Substitutions in a nanobody against an ImmA/IrrE peptidase

The target is an ImmA/IrrE family metallo-endopeptidase from Pediococcus pentosaceus.

Target sequence: MNNIIEKLGNYAMDNGIGIEMCGLFDPHTPAACNTVTKKVVINTNWYRPKQIPFTFAHEIAHILNGDVENRILYFSSAASASKIELAANTTAIKLLTPYYVNERPTEYIRSSEFMNVFDIPGHLENTVERELTAVLS

Starting nanobody, numbered sequentially along the chain: QVQLVESGGGLVQPGGSLRLSCVASGFTSDDYVMNWFRQAPGKEREFVAGVYSEFGPTYYADSVKGRFTVSRDDAKNTVYLQMNSLKPEDTGVYYCKRVDITVQTLLWGQGTQVTVSS

Backbone model:
């Protein structure tokens, strides 16, 4: 968990994305990004600690995808029909996949385990399956 | 000297409304999150609502969702909590909390009493 946060942080910095990790938030304060300043804010006190890497990747994804409709976007576990949020979730899963796959032999890679490791919302199961299949091909 | 001062509390009947204000002074950073918390007698402080910037996003505890609205006016250094459809269980001392994201400091206000009673 801590290793992947460091790797995501390095990835963000390499892409010109500012990072603030804040442990002073309430456990339910969502992660967010500022699409103008290209800065992400991550709640290290998040009530689902296994999900923190996914929240981080999700906010990075908003900036990588060029999402500018709203100045501030924030993380939500809820299912969404929004194209912006669906794309951010897909990019976030793509960003996490190498860190899961590279730690495991191919025969031990499972979508259900990936989703358990990162506490990925259940409605994203098909997206996870697709992205893991693509990486293994 | 930095401080947060809440106001607007009072006694109100069930179903009524109040608007709380939290005025900030002495801060040099615009990069902060504002939260509202409340504390009933004999209970721990609980999260009520939060706002990241003047344009949102806003987020709420389930117990107040749909009834309370938080907003932020950076020109006035003020955060508001509009409380509608008040219930006796909303009674307590309401505190604002500022978390400065960049310097990662936290400050609480002194609180304002809200009493919802017949």
């Amino acid at each position: 968990m801590n290793n992947i946060i460091e790797k995501l942080g390095n990835y963000a910095m390499d892409n010109g994305i500012g990072i603030e990790m804040c442990g002073l938030f309430d456990p339910h304060t969502p992660a967010a990004c500022n699409t103008v300043t290209k800065k992400v804010v991550i709640n290290t006190n998040w009530y689902r600690p296994k999900q923190i890497p996914f929240t981080f990747a999700h906010e990075i994804a908003h900036i990588l995808n060029g999402d500018v409709e709203n100045r501030i976007l924030y993380f939500s576990s809820a299912a969404s029909a929004s194209k912006i949020e669906l794309a951010a979730n897909t990019t976030a899963i793509k960003l996490l996949t190498p860190y899961y796959v590279n730690e495991r032999p191919t025969e031990y890679i499972r979508s259900s385990e990936f989703m358990n490791v990162f506490d990925i919302p259940g409605h994203l199961e098909n997206t996870v399956e697709r992205e893991l299949t693509a990486v293994l091909s | 000297q930095v401080q947060l001062v809440e106001s607007g509390g009072g006694l109100v009947q069930p179903g009524g409304s109040l608007r709380l204000s939290c005025v900030a002074s002495g801060f040099t950073s615009d990069d902060y999150v504002m939260n509202w918390f409340r504390q009933a007698p004999g209970k721990e402080r609980e999260f009520v609502a939060g706002v990241y910037s003047e344009f949102g996003p806003t987020y709420y505890a389930d117990s107040v969702k749909g009834r309370f609205t938080v907003s932020r006016d950076d020109a006035k250094n003020t955060v508001y909590l509009q409380m509608n459809s008040l219930k006796p269980e909303d009674t307590g001392v309401y505190y604002c909390k500022r978390v400065d994201i960049t310097v990662q400091t936290l400050l609480w206000g002194q609180g304002t009493q809200v009493t919802v009673s017949s």

All structures and binding effects here are computed, not measured.

Q: The nanobody's Tyr59, in CDR2, rests against target Thr29 and Pro30, while its Thr105, in CDR3, grazes target Leu24. How does p.Tyr59Trp/p.Thr105Ser bind compared with the starting design?

A: It is predicted to bind more tightly, and both substitutions are kept. Trp59 covers the same residues, adds target Asp26 and His28, and hydrogen-bonds to Asp26, though binder Tyr52 loses its hydrogen bond to the target backbone. Ser105 remains marginal, so the larger ring is the likelier contributor, but the two changes are not separated.

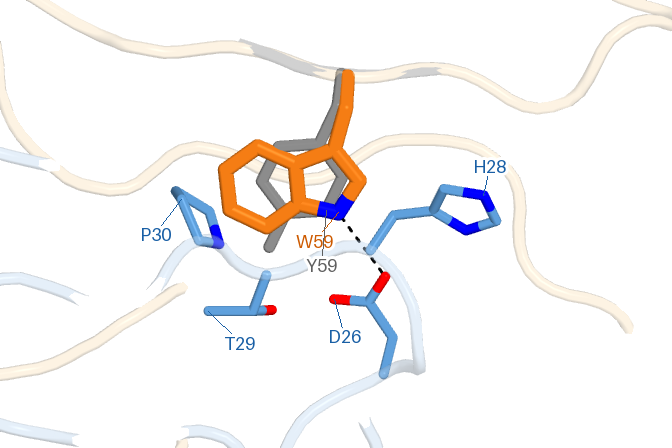
Substitution p.Tyr59Trp, with the old side chain gray, the new one orange, and target Asp26, His28, Thr29 and Pro30 blue. Each close-up shows one of several predicted models, with close polar atoms joined by dashes; the description keeps to bonds found in a majority of the models.

Q: Binder Tyr52, in CDR2, contacts target Ala32 and Ile72, and binder Ser105 brushes target Leu24. Is p.Tyr52Gly/p.Ser105Asn a stronger binder?

A: No, it is predicted to be far weaker. No reliable binding arrangement emerges. Removing the aromatic ring may leave a gap, although Asn105 could share the blame.

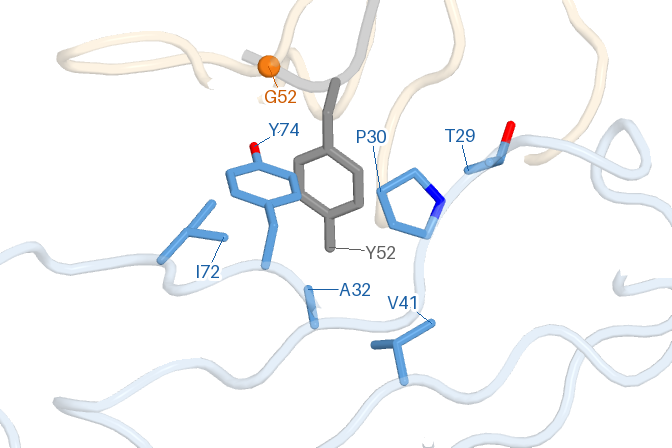
Substitution p.Tyr52Gly near target Pro30, Ala32, Ile72 and Tyr74.

Q: Binder Asn35, in CDR1, hydrogen-bonds to target Asp26. Does p.Asn35His help or harm binding?

A: Neither, really, in the prediction, so Asn35 stays. His35 bonds to target Thr29 instead, and binder Tyr52 regains its backbone bond. One polar contact seems to replace another.

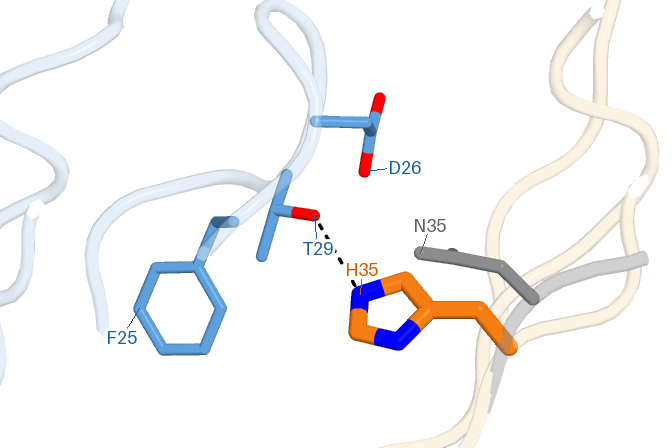
Substitution p.Asn35His with target Phe25, Asp26 and Thr29.

Q: Binder Leu106, in CDR3, leans on target Leu24. Is p.Leu106Phe stronger or weaker than the best design so far?

A: Its predicted binding is about on par, and it is set aside. Phenylalanine meets the same leucine, while binder Lys97 loses a hydrogen bond to that residue's backbone. The extra bulk finds no new partner.

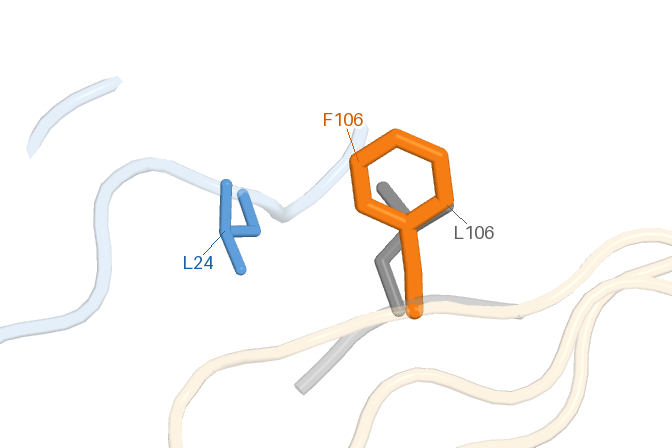
Substitution p.Leu106Phe beside target Leu24.

Q: Binder Ile101, in CDR3, touches target Phe25 and Val41. How does p.Ile101Trp compare with the best design so far?

A: It is modelled to bind more tightly and is carried forward. Trp101 keeps both contacts and reaches target Glu20 and Cys22, while binder Tyr52 recovers its backbone bond. The broad indole probably covers this largely hydrophobic patch more fully.

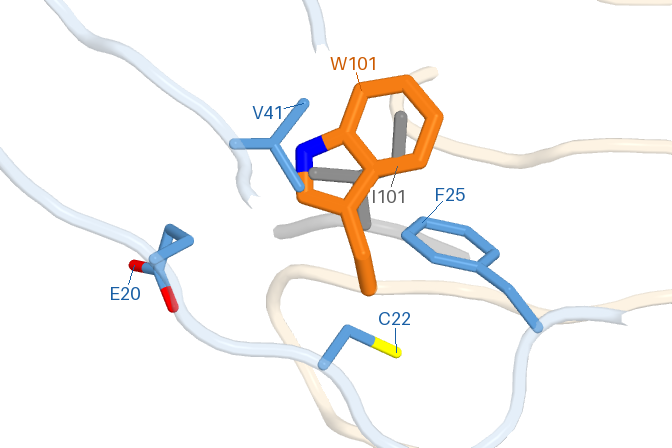
Substitution p.Ile101Trp with target Glu20, Cys22, Phe25 and Val41.

Q: Binder Trp59 now engages target Asp26, His28, Thr29 and Pro30, and binder Trp101 covers the patch around target Phe25. Is the double reversion p.Trp59Tyr/p.Trp101Ile a stronger binder?

A: No, predicted binding is far weaker, so both tryptophans stay. Tyr59 bonds to target Thr29 instead of Asp26, Ile101 misses target Cys22, and binder Asn35 loses its hydrogen bond. Since Ser105 is still present, this supports the value of the tryptophans as a pair.

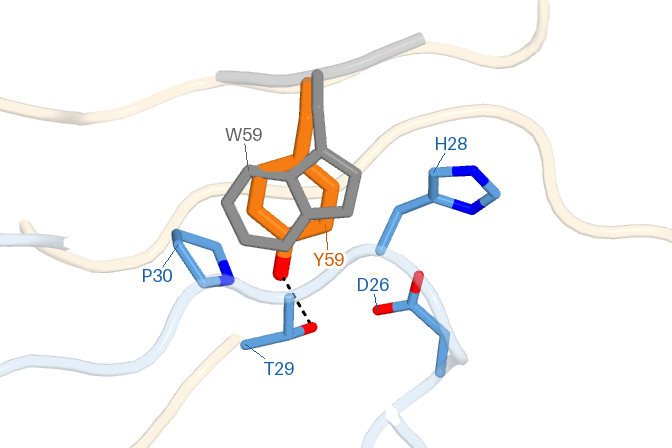
Substitution p.Trp59Tyr with target Asp26, His28, Thr29 and Pro30.

Q: Binder Pro57, in CDR2, sits against target Tyr74. Does p.Pro57Phe help or harm?

A: Neither, by the computation, and proline remains. Phe57 adds target Pro30 and binder Phe55 meets target Ile72, but binder Asn35 and Trp59 both lose their bonds to target Asp26. The gains and losses may cancel.

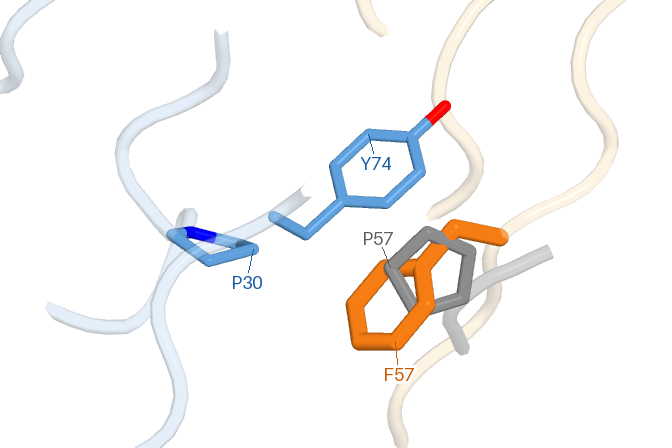
Substitution p.Pro57Phe with target Pro30 and Tyr74.

Q: Binder Tyr52 now touches target Thr29, Pro30, Ala32 and Tyr74 and bonds to the Pro30 backbone. Binder Lys97, in CDR3, bonds to the backbone of target Leu24. Is p.Tyr52Gln/p.Lys97Ala stronger or weaker?

A: Much weaker, as modelled. The nanobody sits differently, with Gln52 reaching only target Tyr74 and Ala97 making no lasting contact. Losing both backbone anchors plausibly explains this, though their separate shares are unknown.

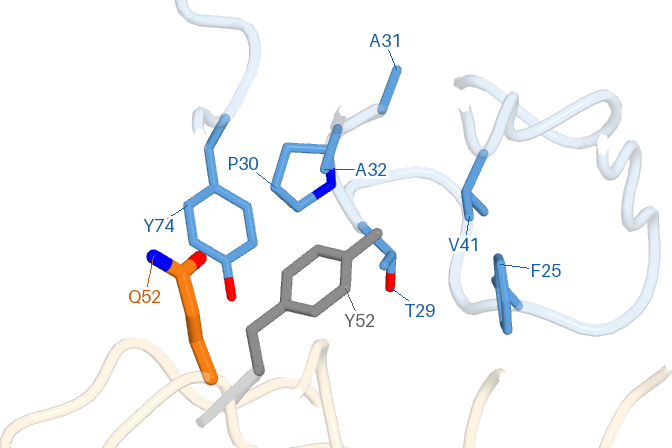
Substitution p.Tyr52Gln near target Thr29, Pro30, Ala32 and Tyr74.

Q: Binder Asp31, in CDR1, pairs with target Lys39 in the starting design but has no stable partner in the best design so far. How does p.Asp31Asn compare?

A: It is expected to bind about as well and is not adopted. Asn31 also lacks a partner, suggesting that this charge matters little.

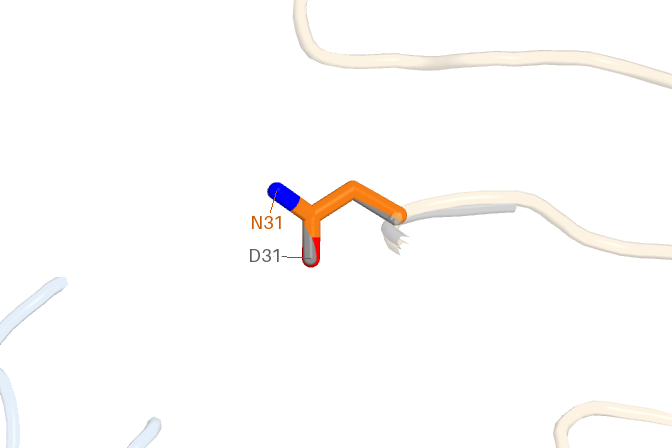
Substitution p.Asp31Asn, with no target residue close enough to show.

Q: Binder Val99, in CDR3, nestles against target Leu24 and Phe25. Is p.Val99Thr a stronger binder?

A: No, it is predicted to be weaker. Threonine has a similar shape and keeps the same contacts, so the likely cost is burying a hydroxyl group against hydrophobic side chains.

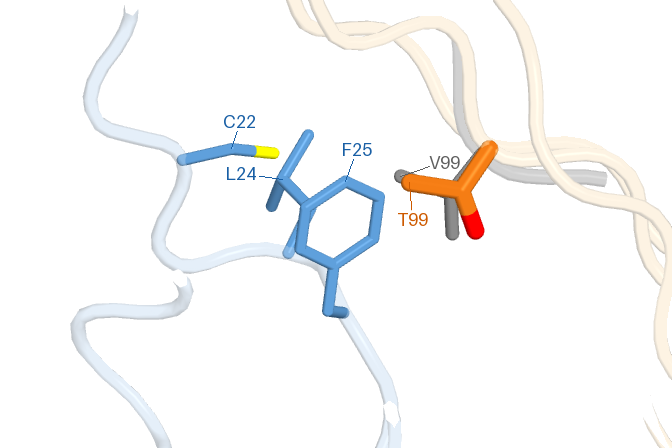
Substitution p.Val99Thr with target Cys22, Leu24 and Phe25.

Q: Binder Ser53, in CDR2, only skims target Tyr74, while binder Val99 meets target Leu24 and Phe25. Does p.Ser53Gly/p.Val99Leu help or harm?

A: It harms predicted binding greatly, leaving no convincing complex. Leucine may crowd a snug site, or glycine may loosen CDR2, and this variant cannot distinguish the two.

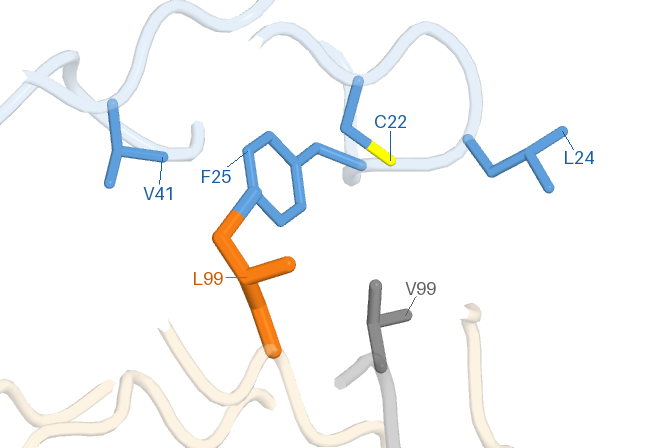
Substitution p.Val99Leu with target Cys22, Leu24, Phe25 and Val41.

Q: Is p.Ser53Met, replacing that same binder serine at the edge of target Tyr74, stronger or weaker?

A: Neither, in the model, so serine stays. Met53 makes no consistent contact. Binder Glu54 gains a salt bridge to target Arg71, perhaps offset by binder Tyr52 and Gln104 slipping off target Ala32 and Cys22, respectively.

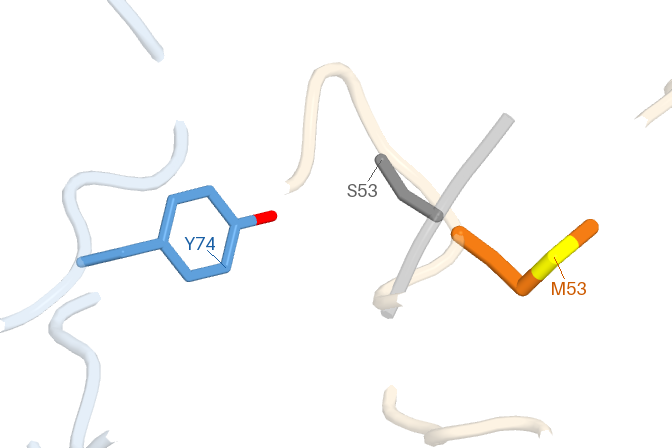
Substitution p.Ser53Met beside target Tyr74.

Q: Binder Asn35 hydrogen-bonds to target Asp26. How does p.Asn35Thr bind compared with the best design so far?

A: It is predicted to bind more weakly. Thr35 hardly reaches target Asp26 or Thr29, and binder Trp59 loses its bond to Asp26 and its contact with target His28. Threonine may be too short to bond as asparagine and histidine do.

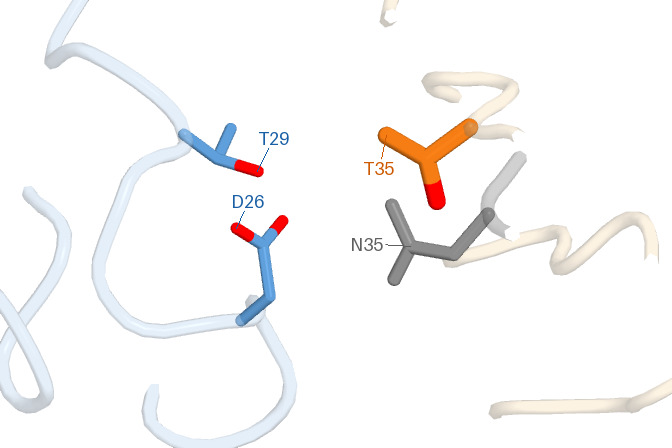
Substitution p.Asn35Thr with target Asp26 and Thr29.

Q: Binder Tyr52 holds target Pro30 and its surroundings, and binder Val99 rests on target Leu24 and Phe25. Is p.Tyr52His/p.Val99Leu a stronger binder?

A: No, computed binding is far weaker, and the nanobody cannot be placed with confidence. Both variants containing Leu99 fare badly, but so does every variant lacking Tyr52, so either change could be responsible.

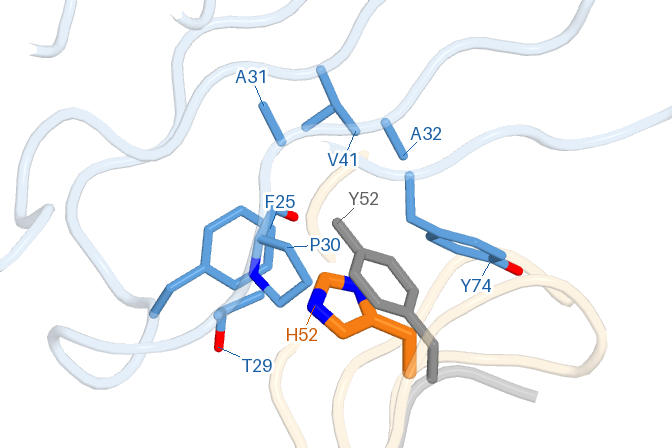
Substitution p.Tyr52His near target Thr29, Pro30, Ala32 and Tyr74.

Q: Binder Gln104, in CDR3, bonds to the backbone of target Met21 and touches Cys22 on the same strand. Does p.Gln104Thr help or harm?

A: It severely harms predicted binding, and no dependable complex emerges. The shorter threonine probably cannot reach the strand's backbone.

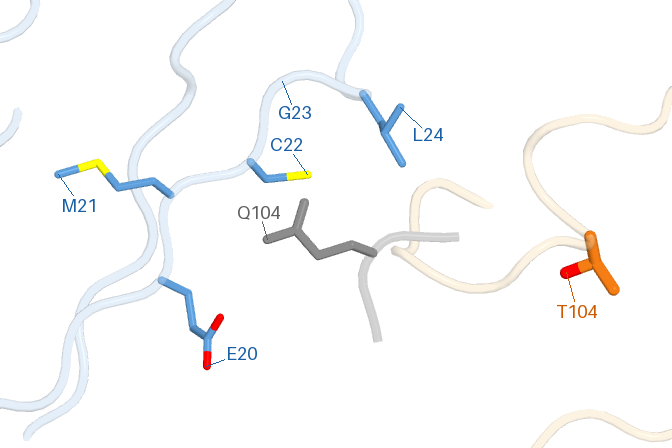
Substitution p.Gln104Thr with target Glu20 through Leu24.

Q: Is p.Gln104Trp, replacing the same binder glutamine at target Met21 and Cys22, stronger or weaker?

A: Far weaker, according to the prediction. Trp104 lies against target Met21, Cys22 and Leu24 and bonds to target Glu20, but the Met21 backbone bond disappears, as does binder Asn35's bond to target Asp26. Glutamine's particular fit seems to matter more than added surface.

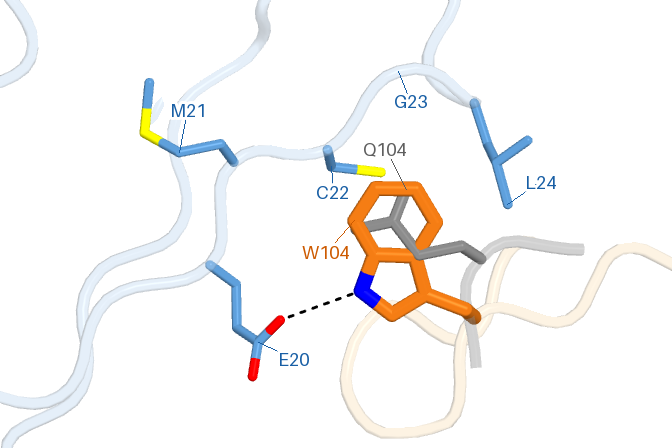
Substitution p.Gln104Trp with target Glu20 through Leu24.

Q: How does p.Asn35Met, replacing the binder amide that bonds to target Asp26, compare with the best design so far?

A: It is modelled to bind far more weakly, with no trustworthy placement on the target. Methionine is longer and cannot donate a side-chain hydrogen bond, which likely suits this polar spot poorly.

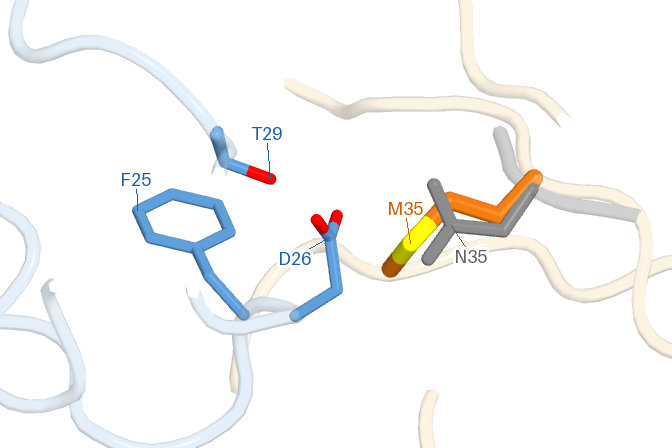
Substitution p.Asn35Met with target Phe25, Asp26 and Thr29.

The best design overall carries p.Tyr59Trp/p.Ile101Trp/p.Thr105Ser. Its interface is modelled with confidence, and it is predicted to bind far better than the start.

Final sequence: QVQLVESGGGLVQPGGSLRLSCVASGFTSDDYVMNWFRQAPGKEREFVAGVYSEFGPTWYADSVKGRFTVSRDDAKNTVYLQMNSLKPEDTGVYYCKRVDWTVQSLLWGQGTQVTVSS

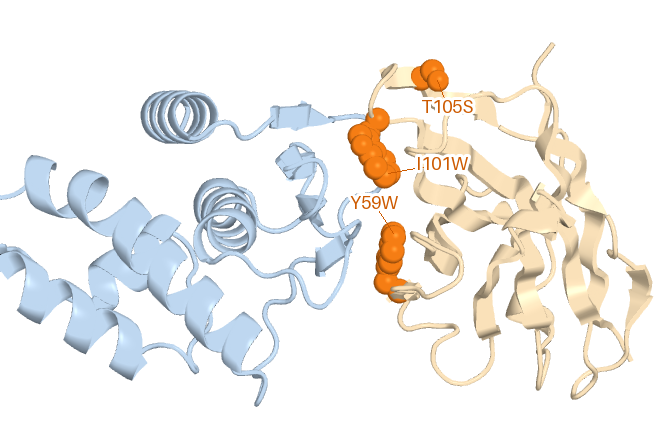
The final complex, with the target pale blue, the binder pale orange and the changed side chains as orange spheres.

The predictions favor broad aromatic coverage at two binder positions: Trp59 on the target loop from Asp26 to Pro30, and Trp101 on the patch around target Cys22, Phe25 and Val41. They also favor a small hydrophobic valine at binder position 99, a glutamine at 104 that reaches the target's Met21 backbone, and a side chain at 35 that can hydrogen-bond to the target loop, either asparagine or histidine. Binder Tyr52 and Lys97 bond to the target backbone and look worth preserving, although neither is changed alone.

The changes to avoid are threonine at binder position 99, threonine or methionine at 35, and threonine or tryptophan at 104, with leucine at 99 also suspect. Larger side chains at 53, 57 and 106 bring no predicted gain. Added bulk appears to pay where it extends contact while leaving most of the surrounding hydrogen bonds intact.